Mutating a Minibinder Against an O-Methyltransferase Domain-Containing Protein

Our target is an O-methyltransferase domain-containing protein from Mesangiospermae.

Here is the target sequence: MSNHTKLIMKRILQIYKGFEGLKVLVDVGGGIGVTLSIITSKYPHIKGINYDLPHALANAPSYPGVEHVGGDMFESVHKGDAIFMKWILHDRSDEHCLKLLTNCFEALPDNEKVIIVESILHMAPKNTVSTNIPFEQDLLMLAQNPGGKERTQKEYETLAIKSGFFGCMVICSVYNSWVMEFPKTAHP

And here is the 68-residue minibinder we start from: QGLSPREERIFQSKYRSYQEFREKNKNSKNKAYVRMMGEFFYRVLKYRIEKSGRMKLLAEVKRYLDAL

Structure prediction before any mutation:
Amino acid sequence: MSNHTKLIMKRILQIYKGFEGLKVLVDVGGGIGVTLSIITSKYPHIKGINYDLPHALANAPSYPGVEHVGGDMFESVHKGDAIFMKWILHDRSDEHCLKLLTNCFEALPDNEKVIIVESILHMAPKNTVSTNIPFEQDLLMLAQNPGGKERTQKEYETLAIKSGFFGCMVICSVYNSWVMEFPKTAHP
Amino acid sequence: QGLSPREERIFQSKYRSYQEFREKNKNSKNKAYVRMMGEFFYRVLKYRIEKSGRMKLLAEVKRYLDAL
Repeated sequence: MSNHTKLIMKRILQIYKGFEGLKVLVDVGGGIGVTLSIITSKYPHIKGINYDLPHALANAPSYPGVEHVGGDMFESVHKGDAIFMKWILHDRSDEHCLKLLTNCFEALPDNEKVIIVESILHMAPKNTVSTNIPFEQDLLMLAQNPGGKERTQKEYETLAIKSGFFGCMVICSVYNSWVMEFPKTAHP
Repeated sequence: QGLSPREERIFQSKYRSYQEFREKNKNSKNKAYVRMMGEFFYRVLKYRIEKSGRMKLLAEVKRYLDAL
């Protein structure tokens, strides 16, 4: 899983430019902080907040530019300029996703966004080598929790709108996943 | 039924953004962009308009979109 995270994040950082101007980035459900460590290595001006349950952080290594903060994402989310979630929503029911996304909305300034990395049901990535679908499905199955589901683009947009965001912008594909943004306002 | 105070604040913010967009772009020659954003605003506003029972307003937003 760590090597898969490094591969995915290296490719995201090549294609996606939405981290570049951020001062404070919160990774919700970031585990021991590998994702943020990769981001802050490329963008040293970013302060990374690795936000997870206290027990998930108990043995998290110290990374330059990363602060580990304990909390429950279903109670509140740490404030930041943007919030990042990779493979968090697909593990959760719609009810849990709405509670989490509402907390994200309240934690963000009005002109900011949530950055989402997930698969999109019925949407094949254009830039992925076509495809070892059984291999990608095996990786997705390892990441799933009971009660989670894959979602269509329209289902992501509905979650965004119901939680207060302006919608779901599909930005780019990375292997078998998509980078999406849920902006609080209509202006880029 | 209806909007909570939080939902009302969200609605008013989105509706204000829609009004500003409509005014700023009333003479725009970029018709594809204006159509795309009009459809986006319709979907964003519809959820809370319906929840609040503001059906005259929904008709007005739909009429604007249909005229694009």

Every structure and every change in binding that follows is computed by a model, and none has been measured.

We begin with K14F and R48Y. Carrying this pair, the mutant is predicted to bind more weakly than the running best, which for now is the starting design. On the binder's first helix, K14 hydrogen-bonds to the backbone of target G164 and K184 and rests against target F166. On the second helix, R48 bonds to the backbone of target I161 and K162. The mutant cannot be placed reliably on the target, so its contacts are unknown. Phenylalanine has no side-chain donor to replace lysine's, which may be part of the cost.

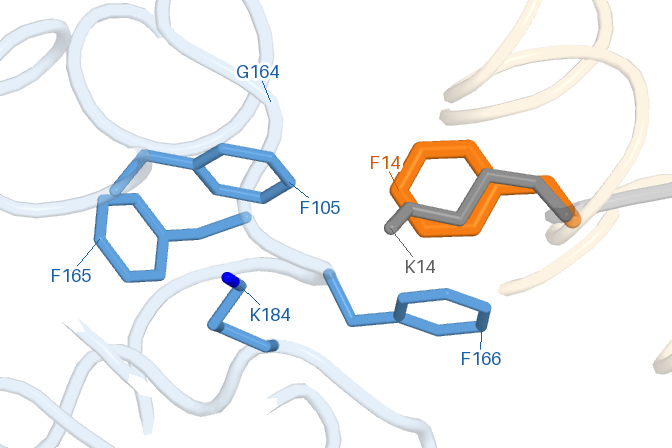
K14F overlaid on the earlier pose near target G164, F166 and K184, with the old side chain gray, the new one orange and target residues blue. Only one of the repeated predictions is pictured each time, with dashes for its possible hydrogen bonds; the description keeps to bonds found in a majority of the models.

As for I10V with V44K, the model expects a looser hold on the target. I10, on the binder's first helix, lies against target F105 and G164, while V44, on the second, meets target I161 and F166. No dependable arrangement emerges for the mutant. Shortening one nonpolar side chain and putting a charge on the other could each disturb that packing.

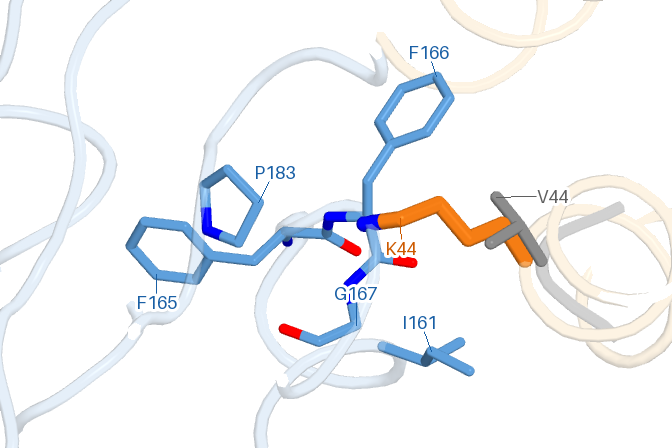
V44K overlaid on the earlier pose, near target I161, F166 and G167.

The predicted outcome of V44A alone is a far more stable complex, and this becomes the running best. Alanine gives up the contact with target I161 but keeps F166. Meanwhile, binder K14 trades its hydrogen bond to the backbone of target K184 for one to F165. Why should less side chain help? My inference is that space is tight here, and a lone methyl group lets the helices settle more comfortably than branched valine does.

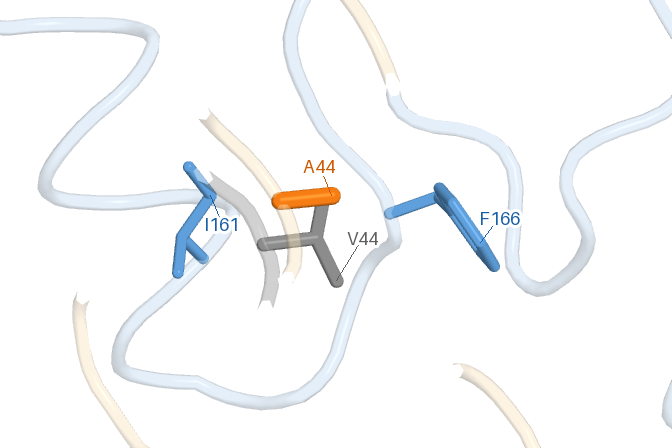
V44A beside target I161 and F166.

With I10T and A44I, we get what is expected to be a much weaker binder than the running best. There is no trustworthy structure to inspect. Still, threonine brings a hydroxyl to a position that faced the ring of target F105, and isoleucine returns branched bulk to the spot beside target F166. Either could be responsible.

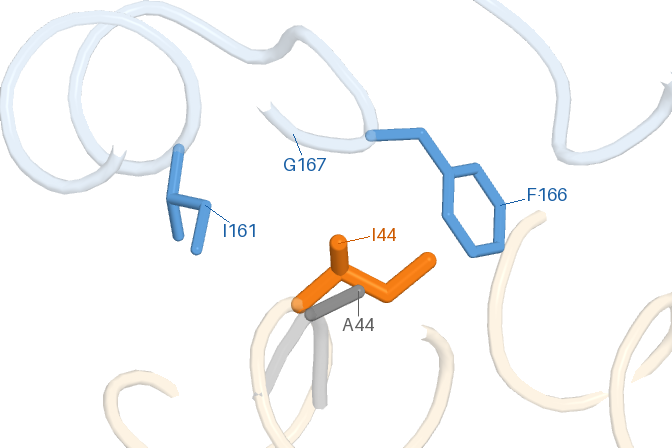
A44I overlaid on the earlier pose, near target I161, F166 and G167.

Turning to K14W with A44E, the computed binding is far looser. The model settles on no clear placement, so we reason from the old contacts. Tryptophan is a bulky, rigid substitute for a lysine that reached the backbone of target G164 and F165. Glutamate adds both size and charge where alanine sat against target F166.

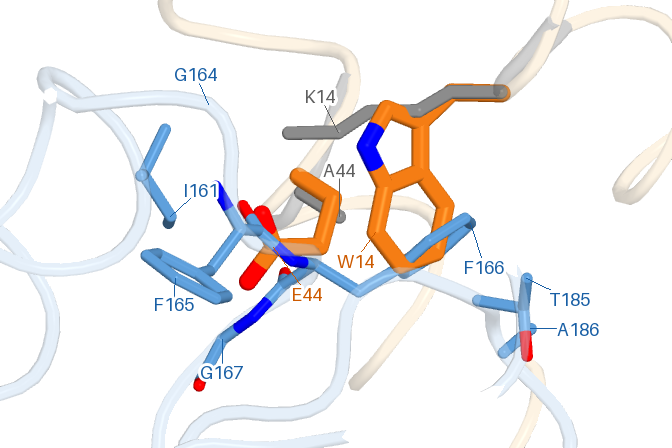
K14W and A44E overlaid on the earlier pose, near target I161, G164, F165 and F166.

The modelled effect of K14R with R48T is to destabilize the complex greatly. Arginine at 14 keeps the hydrogen bonds to the backbone of target G164 and F165 and adds one to I161, but it no longer lies against F166. Threonine at 48, presumably too short, loses the bonds to target I161 and K162 and makes no lasting contact. A new hydrogen bond apparently does not make up for what is surrendered.

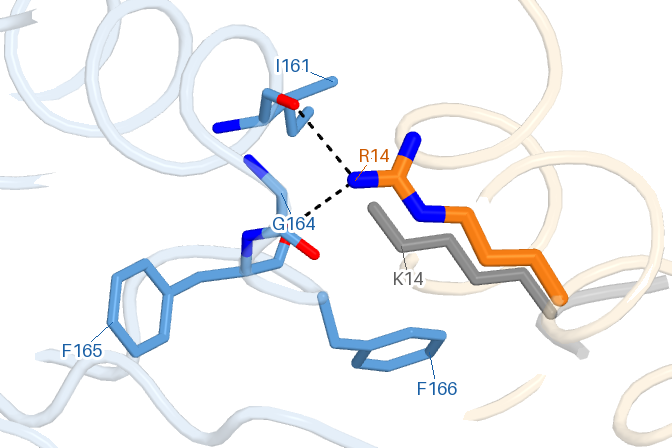
K14R with target I161, G164, F165 and F166.

Carrying K14H and Q19L, the binder is predicted to be stronger, and both mutations join V44A in the running best. Histidine stays against target F166 and bonds to the backbone of target K184 in place of G164 and F165. A compact ring that can both pack and donate a hydrogen bond seems suited to this site. Position 19, also on the first helix, has no persistent target contact before or after. Leucine might help by favoring the helix, so we cannot credit histidine alone.

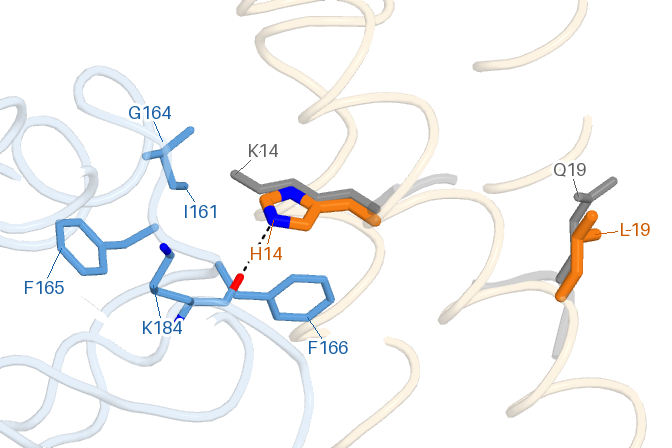
K14H and Q19L, with target G164, F165, F166 and K184.

When it comes to R6Y with F40L, we see much looser predicted binding. R6, on the binder's first helix, forms a salt bridge with target E106 and a hydrogen bond to the backbone of S163. Tyrosine replaces those with simple packing against target F105 and E106. On the second helix, F40 covers target F166 and G167, whereas leucine reaches only F166. Lost charge pairing and reduced coverage are both plausible causes.

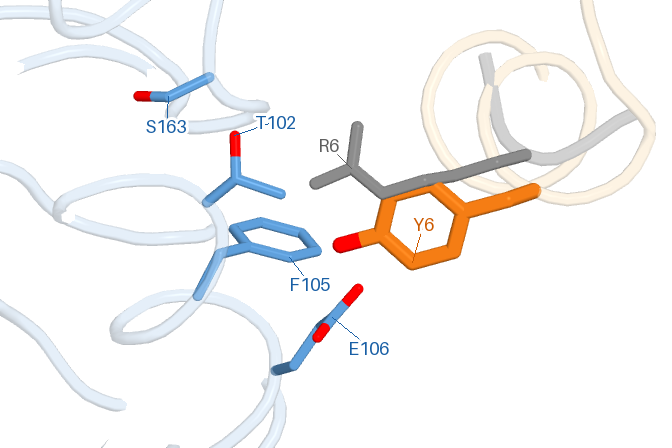
R6Y among target T102, F105, E106 and S163.

The computed result of I10N with F41Y is a far less stable complex. Asparagine touches target G164 and bonds to its backbone, but leaves F105. Tyrosine at 41, on the second helix, meets target F166 and A186 just as phenylalanine did. Other backbone bonds rearrange: binder H14 moves from target K184 to G164, and binder R48 drops target K162 while gaining G164 and F165. I suspect the lost nonpolar contact with F105 outweighs the new bonds, although the tyrosine hydroxyl could carry its own cost.

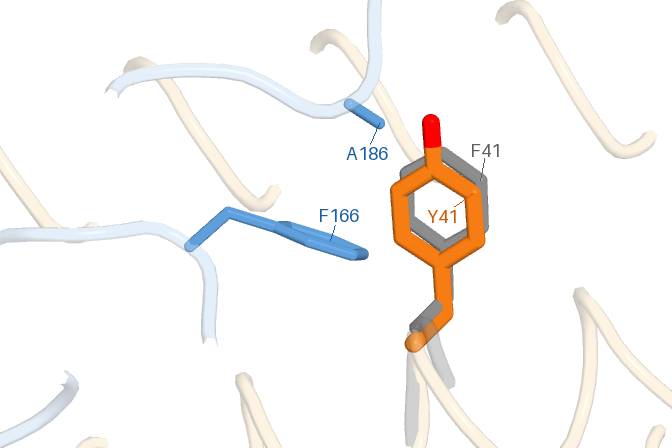
F41Y beside target F166 and A186.

With A44D and R48F in place, the binder is expected to be far weaker than the running best. Its position on the target is uncertain. Aspartate would put a charge against target F166, where shedding water is likely to be costly, and phenylalanine cannot make arginine's hydrogen bonds to the backbone of target I161 and K162.

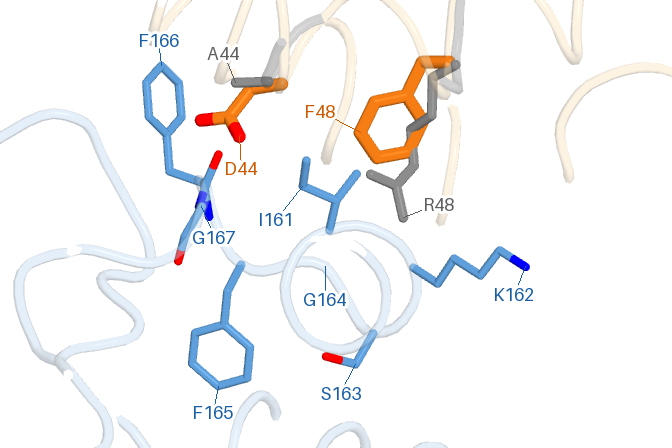
A44D and R48F overlaid on the earlier pose, along target I161 through G167.

For S17I with A44K, the prediction is a much looser grip. S17, on the binder's first helix, only grazes target A186, and A44 sits against target F166. The mutant yields no reliable geometry, but a long, charged lysine fits poorly with our idea of a cramped, nonpolar site at 44. What isoleucine contributes remains unknown.

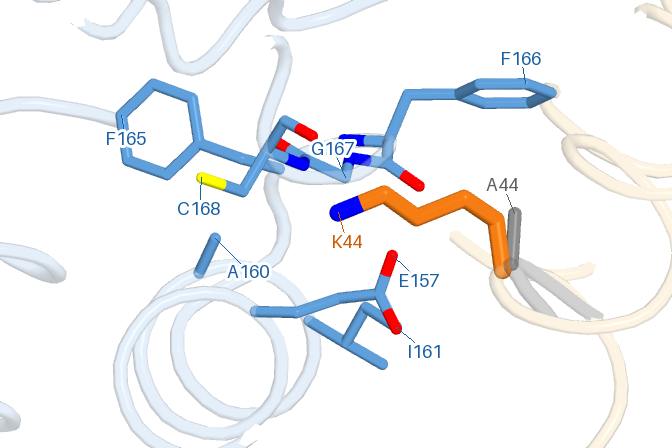
A44K overlaid on the earlier pose, near target E157, I161 and F166.

The outcome of Y33V with R43E, both on the second helix, is a less stable complex in the model. Neither residue at 33 holds a contact with the target. Binder R43, however, lies against target E157 and forms a salt bridge with it. Glutamate finds a new partner in target K154, but also sits close to the negative E157. That repulsion may outweigh the new pairing, though an indirect effect of Y33V is possible.

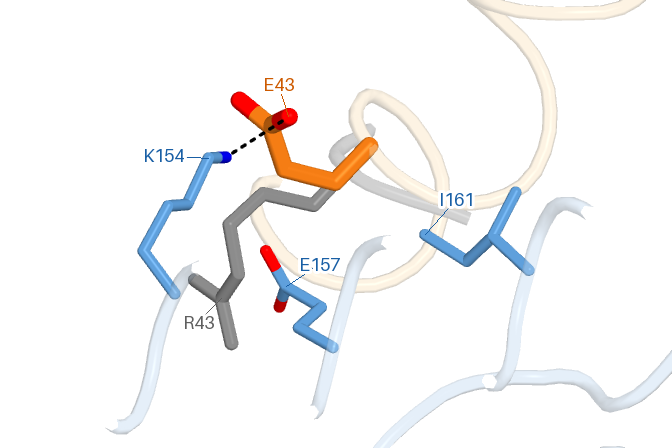
R43E with target K154, E157 and I161.

Carrying R48Y and S52G, the binder is predicted to be stronger, and we take both into the running best. Tyrosine keeps the hydrogen bond to the backbone of target I161 and loses the one to K162. Position 52, further along the second helix, stays out of steady contact either way. Elsewhere, binder M37 now rests on target F166, and binder H14 switches its backbone bond from target K184 to G164. This suggests a small reseating, which either mutation might cause. Recall that R48Y fared worse alongside K14F in the starting design: the verdict on a pair need not apply to each member.

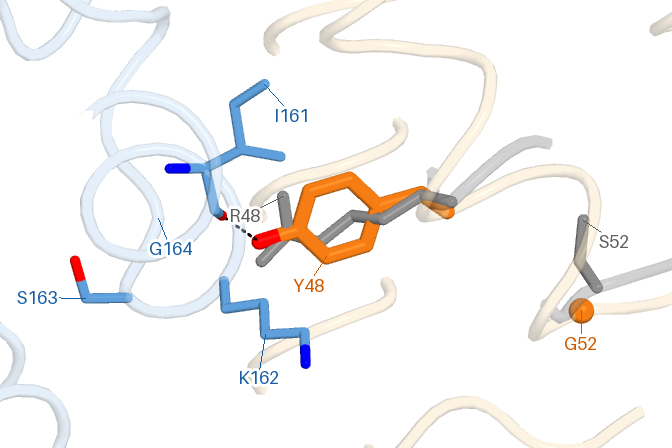
R48Y and S52G, with target I161, K162, S163 and G164.

In the case of F40N with Y48L, modelled binding is looser. In the running best, binder F40 spans target F166 and M169, and the smaller, polar asparagine retains only F166. Leucine at 48 has no hydroxyl to offer the backbone of target I161 and drops out of contact. Binder M37 and R43 also stop packing against target F166 and E157, respectively, so the disturbance seems to spread along the helix.

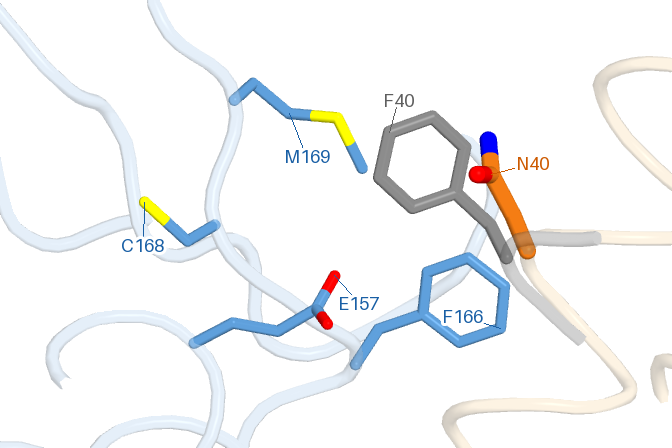
F40N near target E157, F166, C168 and M169.

The predicted consequence of R6S, on its own, is a destabilized complex. Short, neutral serine loses the salt bridge to target E106 and the hydrogen bond to the backbone of S163, and gains nothing steady in return. With no second mutation involved, we can assign the loss to position 6, most likely to arginine's reach and charge.

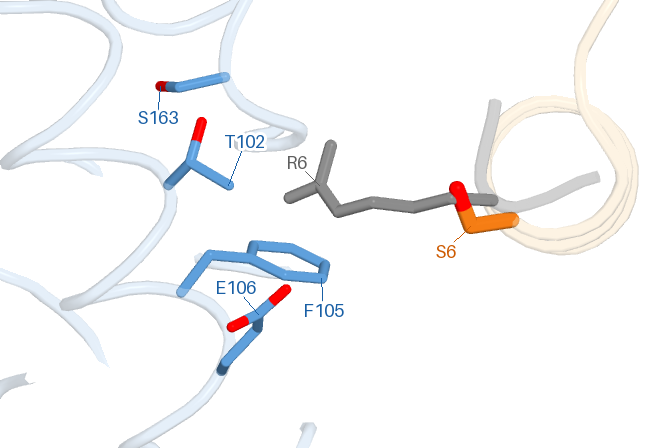
R6S among target T102, F105, E106 and S163.

Bearing I10S and F40W, the binder is computed to be far weaker than the running best. Serine only brushes target F105 and G164, where isoleucine was well seated. Tryptophan keeps the contacts with target F166 and M169, but binder M37 comes away from F166. The thinner packing at 10 is a likely cause, and the larger ring at 40 may also displace its neighbor.

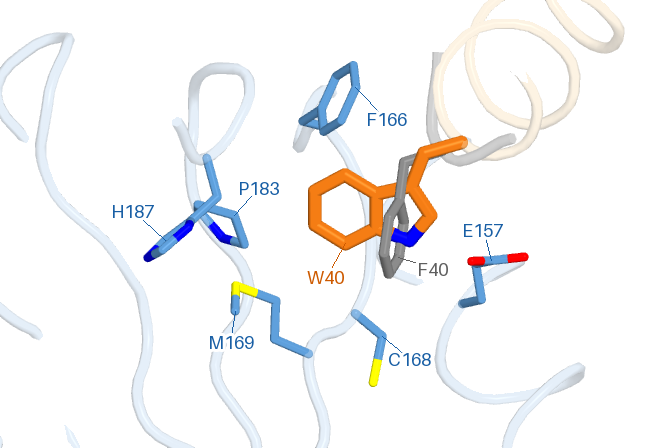
F40W near target F166, M169, P183 and H187.

The best design overall therefore carries K14H, Q19L, V44A, R48Y and S52G. Its interface is modelled with confidence, and it is predicted to bind far better than the starting design.

Here is its sequence: QGLSPREERIFQSHYRSYLEFREKNKNSKNKAYVRMMGEFFYRALKYYIEKGGRMKLLAEVKRYLDAL

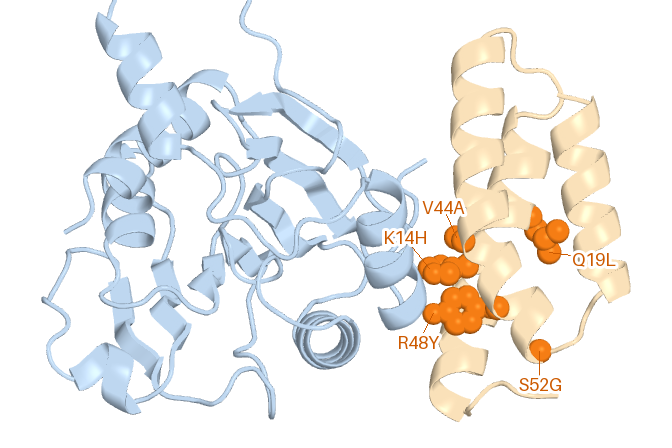
The whole final complex, with the target pale blue, the binder pale orange and side chains that differ from the start as orange spheres.

So what does this target want? The predictions favor a largely nonpolar cluster around target F166, supplied by binder H14, M37, F40, F41 and A44. They favor a very small side chain at 44, where alanine gives the only gain traced to a single mutation. Isoleucine at 10, facing target F105, and phenylalanine at 40 and 41 look worth keeping, although their replacements were tested only in pairs.

Around that cluster, the predictions favor arginine at binder positions 6 and 43, opposite target E106 and E157. They also favor side chains at 14 and 48 that can donate hydrogen bonds to the target backbone, with histidine and tyrosine in the best combination seen. Binder Y47 lies against target I161 and K162 but was never varied. What they suggest avoiding is bulk or charge at 44, small or polar residues at 10, a negative charge at 43, and side chains at 6, 14 or 48 that give up their polar links to the target.